The starting design is a 120-residue nanobody set against an SCP2 domain-containing protein from Triparma. Its CDR3 loop lies across a largely helical patch of the target, with CDR1 alongside, while CDR2 reaches toward a neighbouring strand. All structures and binding outcomes here are computed, and none comes from an experiment.

Target: MSNVDAIFLKIKEALISSNGAKLTRKFPGSCKFIVDCKGSTKILRISLKAKPIVVETGGDAEEKSDLVVTCSDDTFVKLFDGSLKPQQAFVKKLIKIKGKMSLAMKLQAVVKGVRMYGTRAKL

Starting nanobody: QVQLQESGGGSVQAGGSLRLSCVASGSISSILSTDWYRQAPGKQRELVAGINIEGYTDYGDFVKGRFTISRDNAKNTVYLQMDSLKPEDTAVYYCAALVERGGEFGPEYWGHGTQVTVSS

A model of the two together, with the target as the first chain:
Amino acid sequence: MSNVDAIFLKIKEALISSNGAKLTRKFPGSCKFIVDCKGSTKILRISLKAKPIVVETGGDAEEKSDLVVTCSDDTFVKLFDGSLKPQQAFVKKLIKIKGKMSLAMKLQAVVKGVRMYGTRAKL
Amino acid sequence: QVQLQESGGGSVQAGGSLRLSCVASGSISSILSTDWYRQAPGKQRELVAGINIEGYTDYGDFVKGRFTISRDNAKNTVYLQMDSLKPEDTAVYYCAALVERGGEFGPEYWGHGTQVTVSS
């Protein structure tokens, strides 16, 4: 399992967890992550406005989403481990964002929640 | 801190045009995007148009080419040109700016709104 695949699984587990509603309310929209893994592409599709919510790997790159985030596998890992700040990644063109930036802000809050998932589970 | 002031609202007849202005002041170098929202009585606030610092624009589906967002960096002003206005465009229009803080997106700052009224 690649680091990207592991992160995709963590995102899905966090969003469908018993406390996942707190995260899903932060981003009332749809998002597609398009991750370039050194010549291959991994896609995660998320729709938190759908009932039931959608968190699925793969799919049509042409399918519409409210927000599309494109980056390399290295960048994706750093965003989810917290070593790279999202605005810095955007300004340095390490991520490409299609969609309104207010949705990017809300997605950022979900990303933070996913990083924290599991670290508080032992309390 | 960023302060936003909307202007250009008013009353027009259906088919008419208005140009809204959003002037930003304060820590304006931190602005990442500026959006126009609208809210009619009894309805949820909805995105009308947005423009980011790279010039990417986005529009609500209801706009259908009738509105154009633009930015004049020299005047720290974002415009919303509204053409072919319809009575259903009647709403309070709000300007919102997303700023950067500490390498992260946000917070957002909001103007007080300007009324647009379109009569048949």

Residues are numbered sequentially along each chain, with no antibody numbering scheme. Each variant carries one mutation and is compared with the working design, the best so far.

## Glu108 to aspartate

Q: The binder's Glu108, in CDR3, rests against the target's Met105. How does aspartate in place of Glu108 look for binding?

A: Poor: predicted binding deteriorates sharply. The variant has no reliable placement on the target. Aspartate keeps the charge but is one carbon shorter, so it may offer methionine too little nonpolar surface.

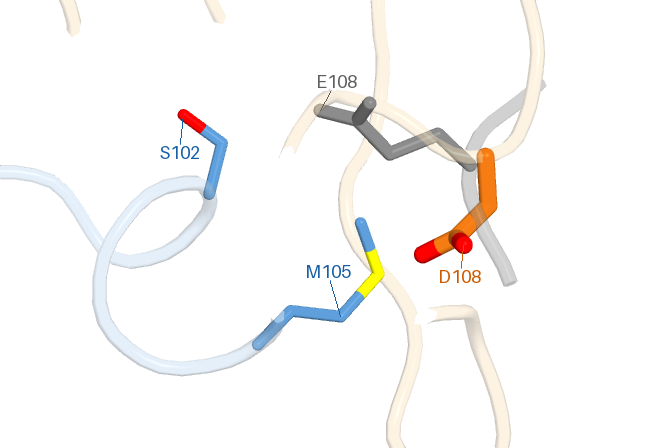
Aspartate in place of Glu108, overlaid on the earlier pose near target Ser102 and Met105, with the old side chain gray, the new one orange and target residues blue. Dashes in these pictures mark polar contacts in a single prediction; the text counts only contacts that most of the models share.

## Gly102 to leucine

Q: In CDR3, the backbone of Gly102 hydrogen-bonds to the target's Lys85. Does leucine in place of Gly102 bring stronger binding?

A: No, binding is predicted to weaken, and the pose becomes uncertain. Glycine allows backbone angles that other residues resist, and the loop may need that freedom.

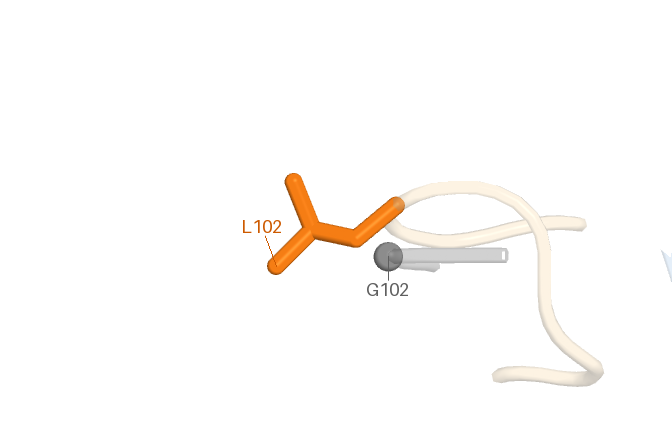
Leucine in place of Gly102, overlaid on the earlier pose, with no target residue close enough to draw.

## Gly103 to serine

Q: Next in CDR3, Gly103 makes a backbone-to-backbone hydrogen bond with the target's Gln87. With serine in place of Gly103, does the nanobody bind more tightly?

A: No, modelled binding is much weaker, with no dependable pose. Where two backbones meet, even a small side chain may crowd the contact or reshape the loop.

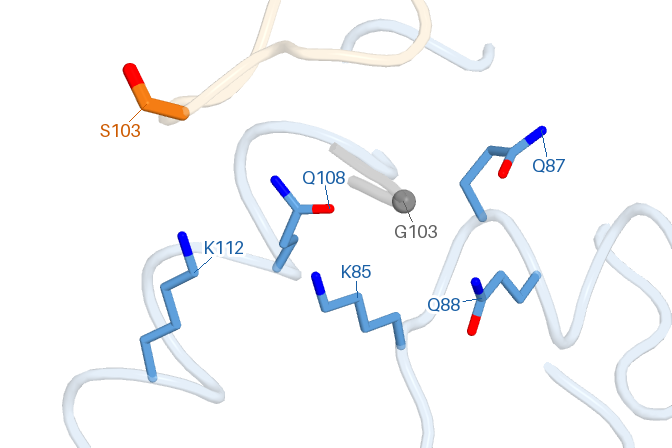
Serine in place of Gly103, overlaid on the earlier pose beside target Lys85, Gln87, Gln88, Gln108 and Lys112.

## Glu104 to alanine

Q: The binder's Glu104, also in CDR3, leans on the target's Gln108. Is complex formation favoured or disfavoured by alanine in place of Glu104?

A: Strongly disfavoured in the prediction, which leaves the arrangement unresolved. Alanine gives up both reach and charge. The charge could matter near the target's Lys112, though the Gln108 contact alone hardly explains so large a drop.

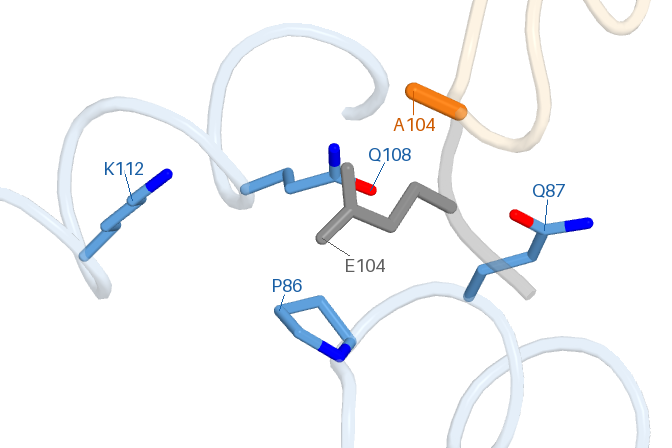
Alanine in place of Glu104, with target Pro86, Gln87, Gln108 and Lys112.

## Glu108 to glutamine

Q: Back at the CDR3 contact with the target's Met105, how does the variant with glutamine in place of Glu108 fare?

A: It is predicted to fare worse, and its position is in doubt. Glutamine keeps the length and drops the charge, so neutralizing this residue is apparently not enough to help.

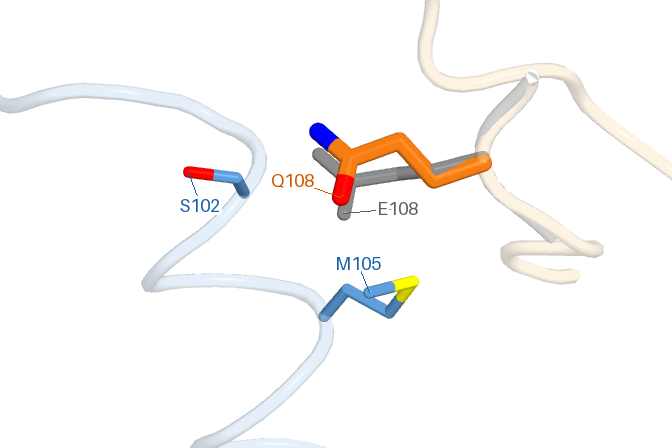
Glutamine in place of Glu108, overlaid on the earlier pose near target Ser102 and Met105.

## Gly103 to isoleucine

Q: Given the backbone bond between Gly103 and the target's Gln87, can I order isoleucine in place of Gly103 without worrying about losing binding?

A: No, expect a steep drop. No trustworthy pose emerges. A small polar residue and a branched nonpolar one both do badly, which suggests that the position needs glycine itself.

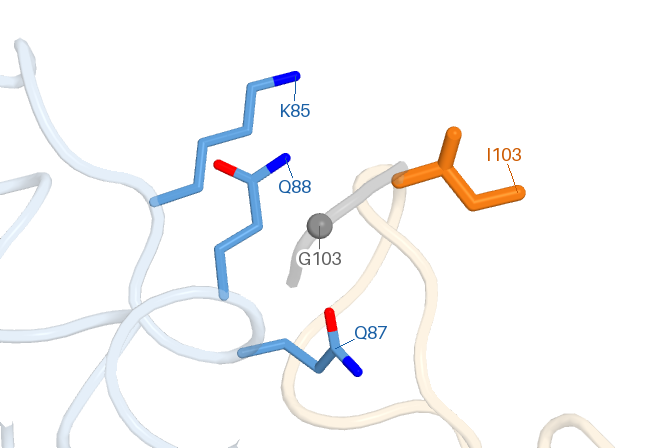
Isoleucine in place of Gly103, overlaid on the earlier pose beside target Lys85, Gln87 and Gln88.

## Glu108 to tyrosine

Q: Glu108 still sits against the target's Met105. How does tyrosine in place of Glu108 look?

A: Promising: predicted binding improves greatly, and this variant becomes the working design. Tyr108 lies against the target's Ser102 and Met105 and hydrogen-bonds to the backbone of that serine. The ring probably gives methionine a broader partner than glutamate, aspartate or glutamine can, while retaining a polar tip. The gain comes despite the binder's Leu32 losing contact with target Gln87, and its Glu104 with target Gln108.

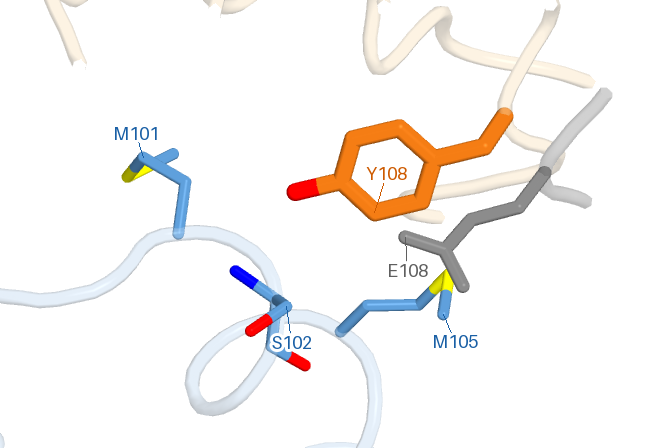
Tyrosine in place of Glu108, with target Met101, Ser102 and Met105.

## Tyr56 to glutamine

Q: In CDR2, Tyr56 lies along Lys98 on the target's strand. Does glutamine in place of Tyr56 strengthen binding?

A: No, computed binding weakens. Gln56 only grazes the target's Ile97 and Lys98, although the binder's Leu32 regains its contact with target Gln87. A flat ring likely covers lysine's long hydrocarbon stem better than a flexible amide does.

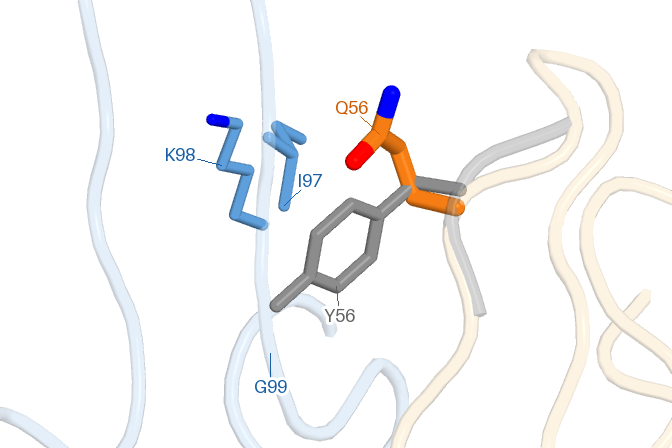
Glutamine in place of Tyr56, with target Ile97, Lys98 and Gly99.

## Leu32 to histidine

Q: In the working design, Leu32 of CDR1 touches the target's Phe90. Does the variant with histidine in place of Leu32 bind more tightly?

A: No, predicted binding is far weaker, and the nanobody cannot be placed with confidence. A rigid, polar ring may suit this hydrophobic spot less well than an aliphatic chain.

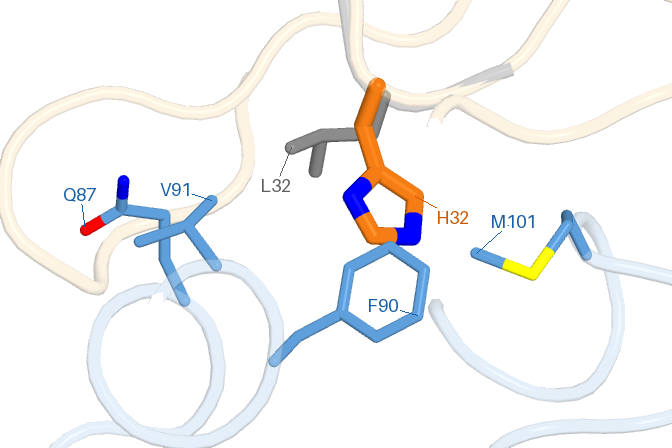
Histidine in place of Leu32, overlaid on the earlier pose near target Gln87, Phe90, Val91 and Met101.

## Tyr56 to threonine

Q: Returning to the CDR2 ring beside the target's Lys98, is complex formation favoured by threonine in place of Tyr56?

A: It is disfavoured in the model. Thr56 just brushes the target's Ile97 and misses Lys98. The binder's Leu32 again picks up target Gln87, without making up the loss. Both smaller replacements point to the value of tyrosine's broad surface.

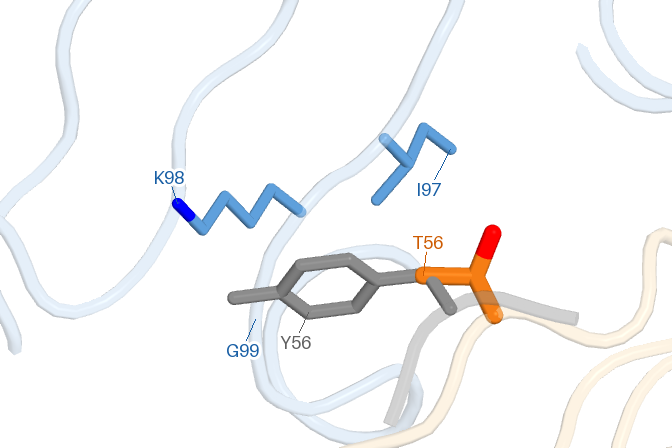
Threonine in place of Tyr56, with target Ile97, Lys98 and Gly99.

## Glu54 to isoleucine

Q: Glu54, in CDR2, sits against the target's Phe90. How does isoleucine in place of Glu54 fare?

A: Much worse by prediction, with no settled pose. A greasy residue might seem a natural partner for phenylalanine, but target backbone groups also lie nearby, and isoleucine's side chain cannot hydrogen-bond to them.

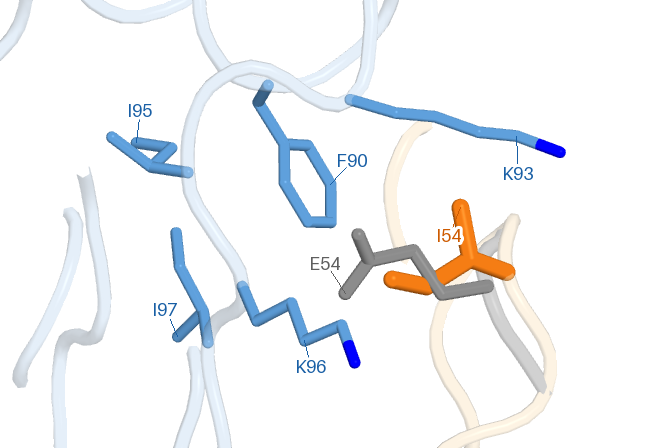
Isoleucine in place of Glu54, overlaid on the earlier pose near target Phe90, Lys93, Ile95, Lys96 and Ile97.

## Phe105 to isoleucine

Q: Phe105 of CDR3 nestles among the target's Pro86, Gln87, Phe90, Ile97, Ala104, Met105 and Gln108, and its backbone hydrogen-bonds to that last residue. Can I order isoleucine in place of Phe105 without risking binding?

A: No, binding is expected to fall heavily, and the docking becomes unreliable. Isoleucine is hydrophobic too, but it is smaller and branched, and probably cannot fill the pocket as the ring does.

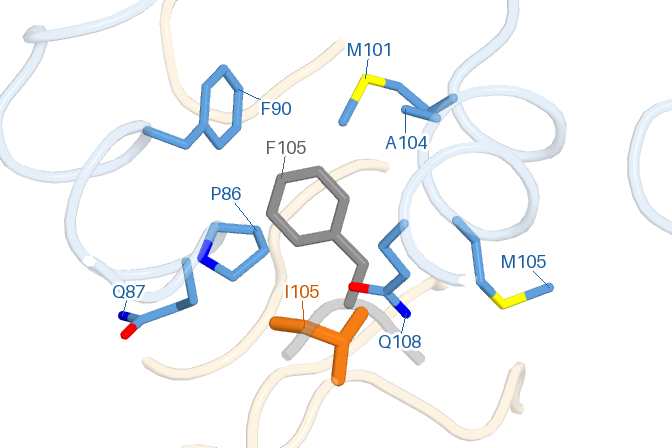
Isoleucine in place of Phe105, overlaid on the earlier pose among target Pro86, Gln87, Phe90, Met101, Ala104, Met105 and Gln108.

## Glu100 to serine

Q: The binder's Glu100, in CDR3, meets the target's Gln87. How does serine in place of Glu100 look?

A: Promising: modelled binding improves, so Ser100 joins Tyr108 in the working design. Serine touches the same target residue, and the contacts do not explain the gain. Burying less charge near the interface is one possibility.

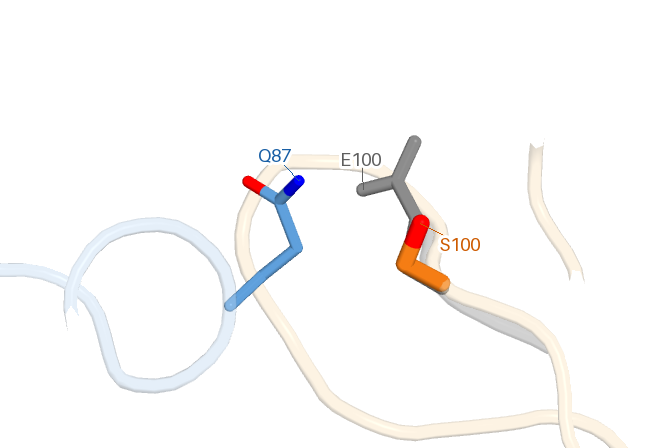
Serine in place of Glu100, with target Gln87.

## Asn52 to glutamate

Q: Asn52 of CDR2 contacts the target's Phe90 and Met101 and hydrogen-bonds to the backbone of its Ile97. Does glutamate in place of Asn52 bring stronger binding?

A: No, predicted binding weakens drastically, and no convincing pose remains. Glutamate is longer, puts a charge between hydrophobic residues and lacks asparagine's side-chain hydrogen-bond donor. Any of these could contribute.

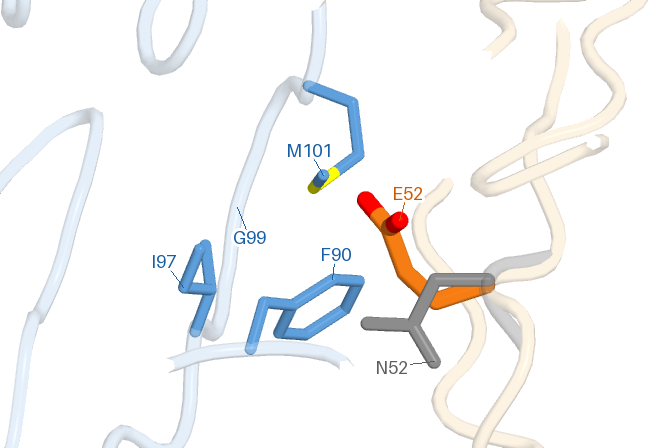
Glutamate in place of Asn52, overlaid on the earlier pose near target Phe90, Ile97, Gly99 and Met101.

## Glu54 to glutamine

Q: Glu54 remains beside the target's Phe90. With glutamine in place of Glu54, does the nanobody bind more tightly?

A: Yes, it is predicted to bind more tightly, and the working design takes on Gln54. The new residue keeps the Phe90 contact and hydrogen-bonds to the target's backbone at Phe90, Ile95 and Ile97. The binder's Tyr56 also gains a contact with target Lys96. An amide can both donate and accept hydrogen bonds, which plausibly explains its advantage over glutamate and isoleucine.

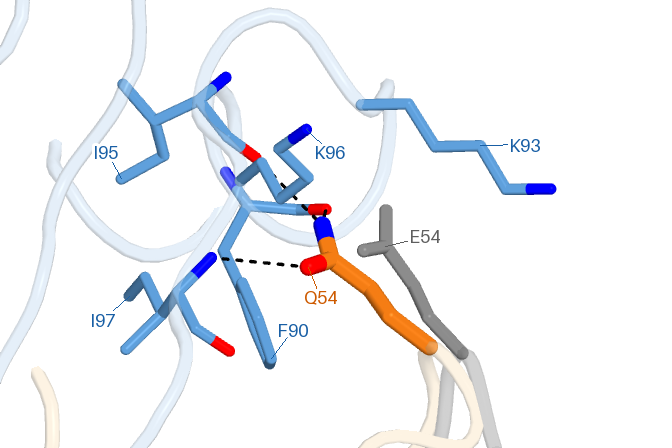
Glutamine in place of Glu54, with target Phe90, Lys93, Ile95, Lys96 and Ile97.

## Leu32 to isoleucine

Q: At the CDR1 contact with the target's Phe90, is complex formation favoured or disfavoured by isoleucine in place of Leu32?

A: Neither: the prediction is about the same, and the working design keeps leucine. Ile32 also touches the target's Phe90, as might be expected from a residue of the same size and character.

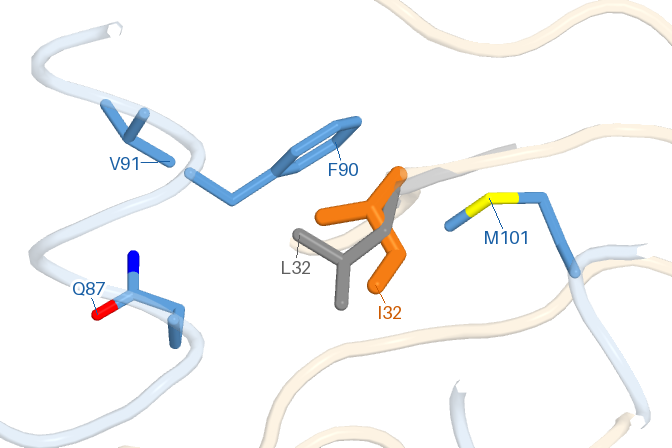
Isoleucine in place of Leu32, with target Gln87, Phe90, Val91 and Met101.

## Leu32 to tryptophan

Q: With Leu32 still against the target's Phe90, how does tryptophan in place of Leu32 fare?

A: It fares far worse in the prediction, even though Trp32 reaches the target's Pro86 and Gln87 as well as Phe90. Meanwhile the binder's Phe105 loses target Gln87 and gains target Met101. The bulky ring may be nudging that anchor out of its preferred seat, so a wider footprint need not mean a better fit.

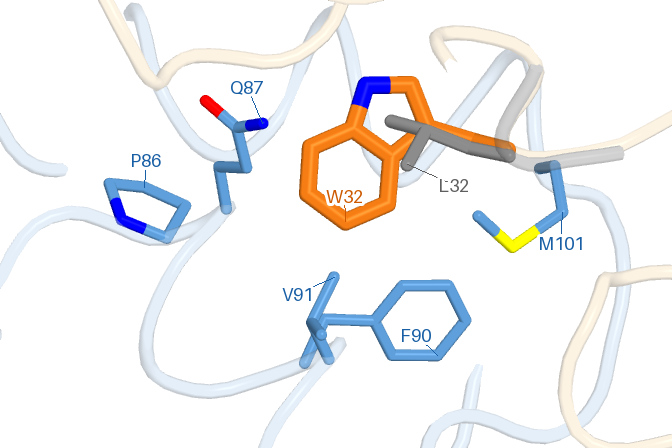
Tryptophan in place of Leu32, with target Pro86, Gln87, Phe90, Val91 and Met101.

## What this target wants

The best design combines Gln54, Ser100 and Tyr108. It is predicted to bind far better than the starting nanobody, with a confidently modelled interface.

Final nanobody: QVQLQESGGGSVQAGGSLRLSCVASGSISSILSTDWYRQAPGKQRELVAGINIQGYTDYGDFVKGRFTISRDNAKNTVYLQMDSLKPEDTAVYYCAALVSRGGEFGPYYWGHGTQVTVSS

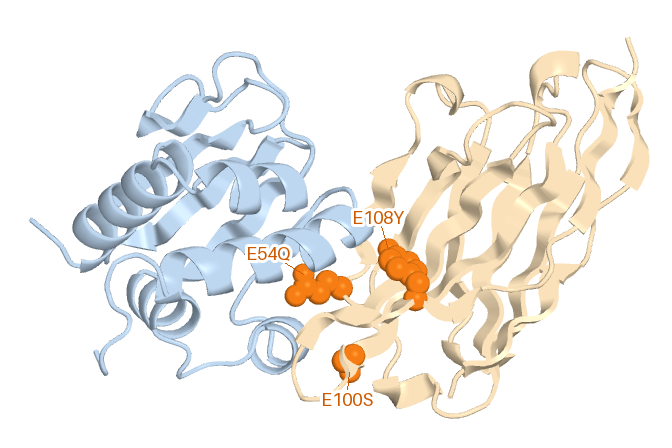
The whole final complex, with the target pale blue, the binder pale orange and the side chains that differ from the start as orange spheres.

The predictions favour aromatic rings at three binder positions: Phe105 in the pocket among the target's helices, Tyr108 against target Ser102 and Met105, and Tyr56 along target Lys96 and Lys98. Around the target's Phe90 and the adjoining strand, they favour neutral amides at binder positions 52 and 54 that can hydrogen-bond to backbone, plus a medium aliphatic residue at 32.

In CDR3, they favour serine over glutamate at 100, glycine at 102 and 103, and keeping Glu104, which forms a salt bridge with target Lys112 in the final model. The binder changes to avoid are trading the aromatic rings for smaller side chains, replacing those glycines, trimming Glu104 to alanine, and putting glutamate at 52, isoleucine at 54, or histidine or tryptophan at 32.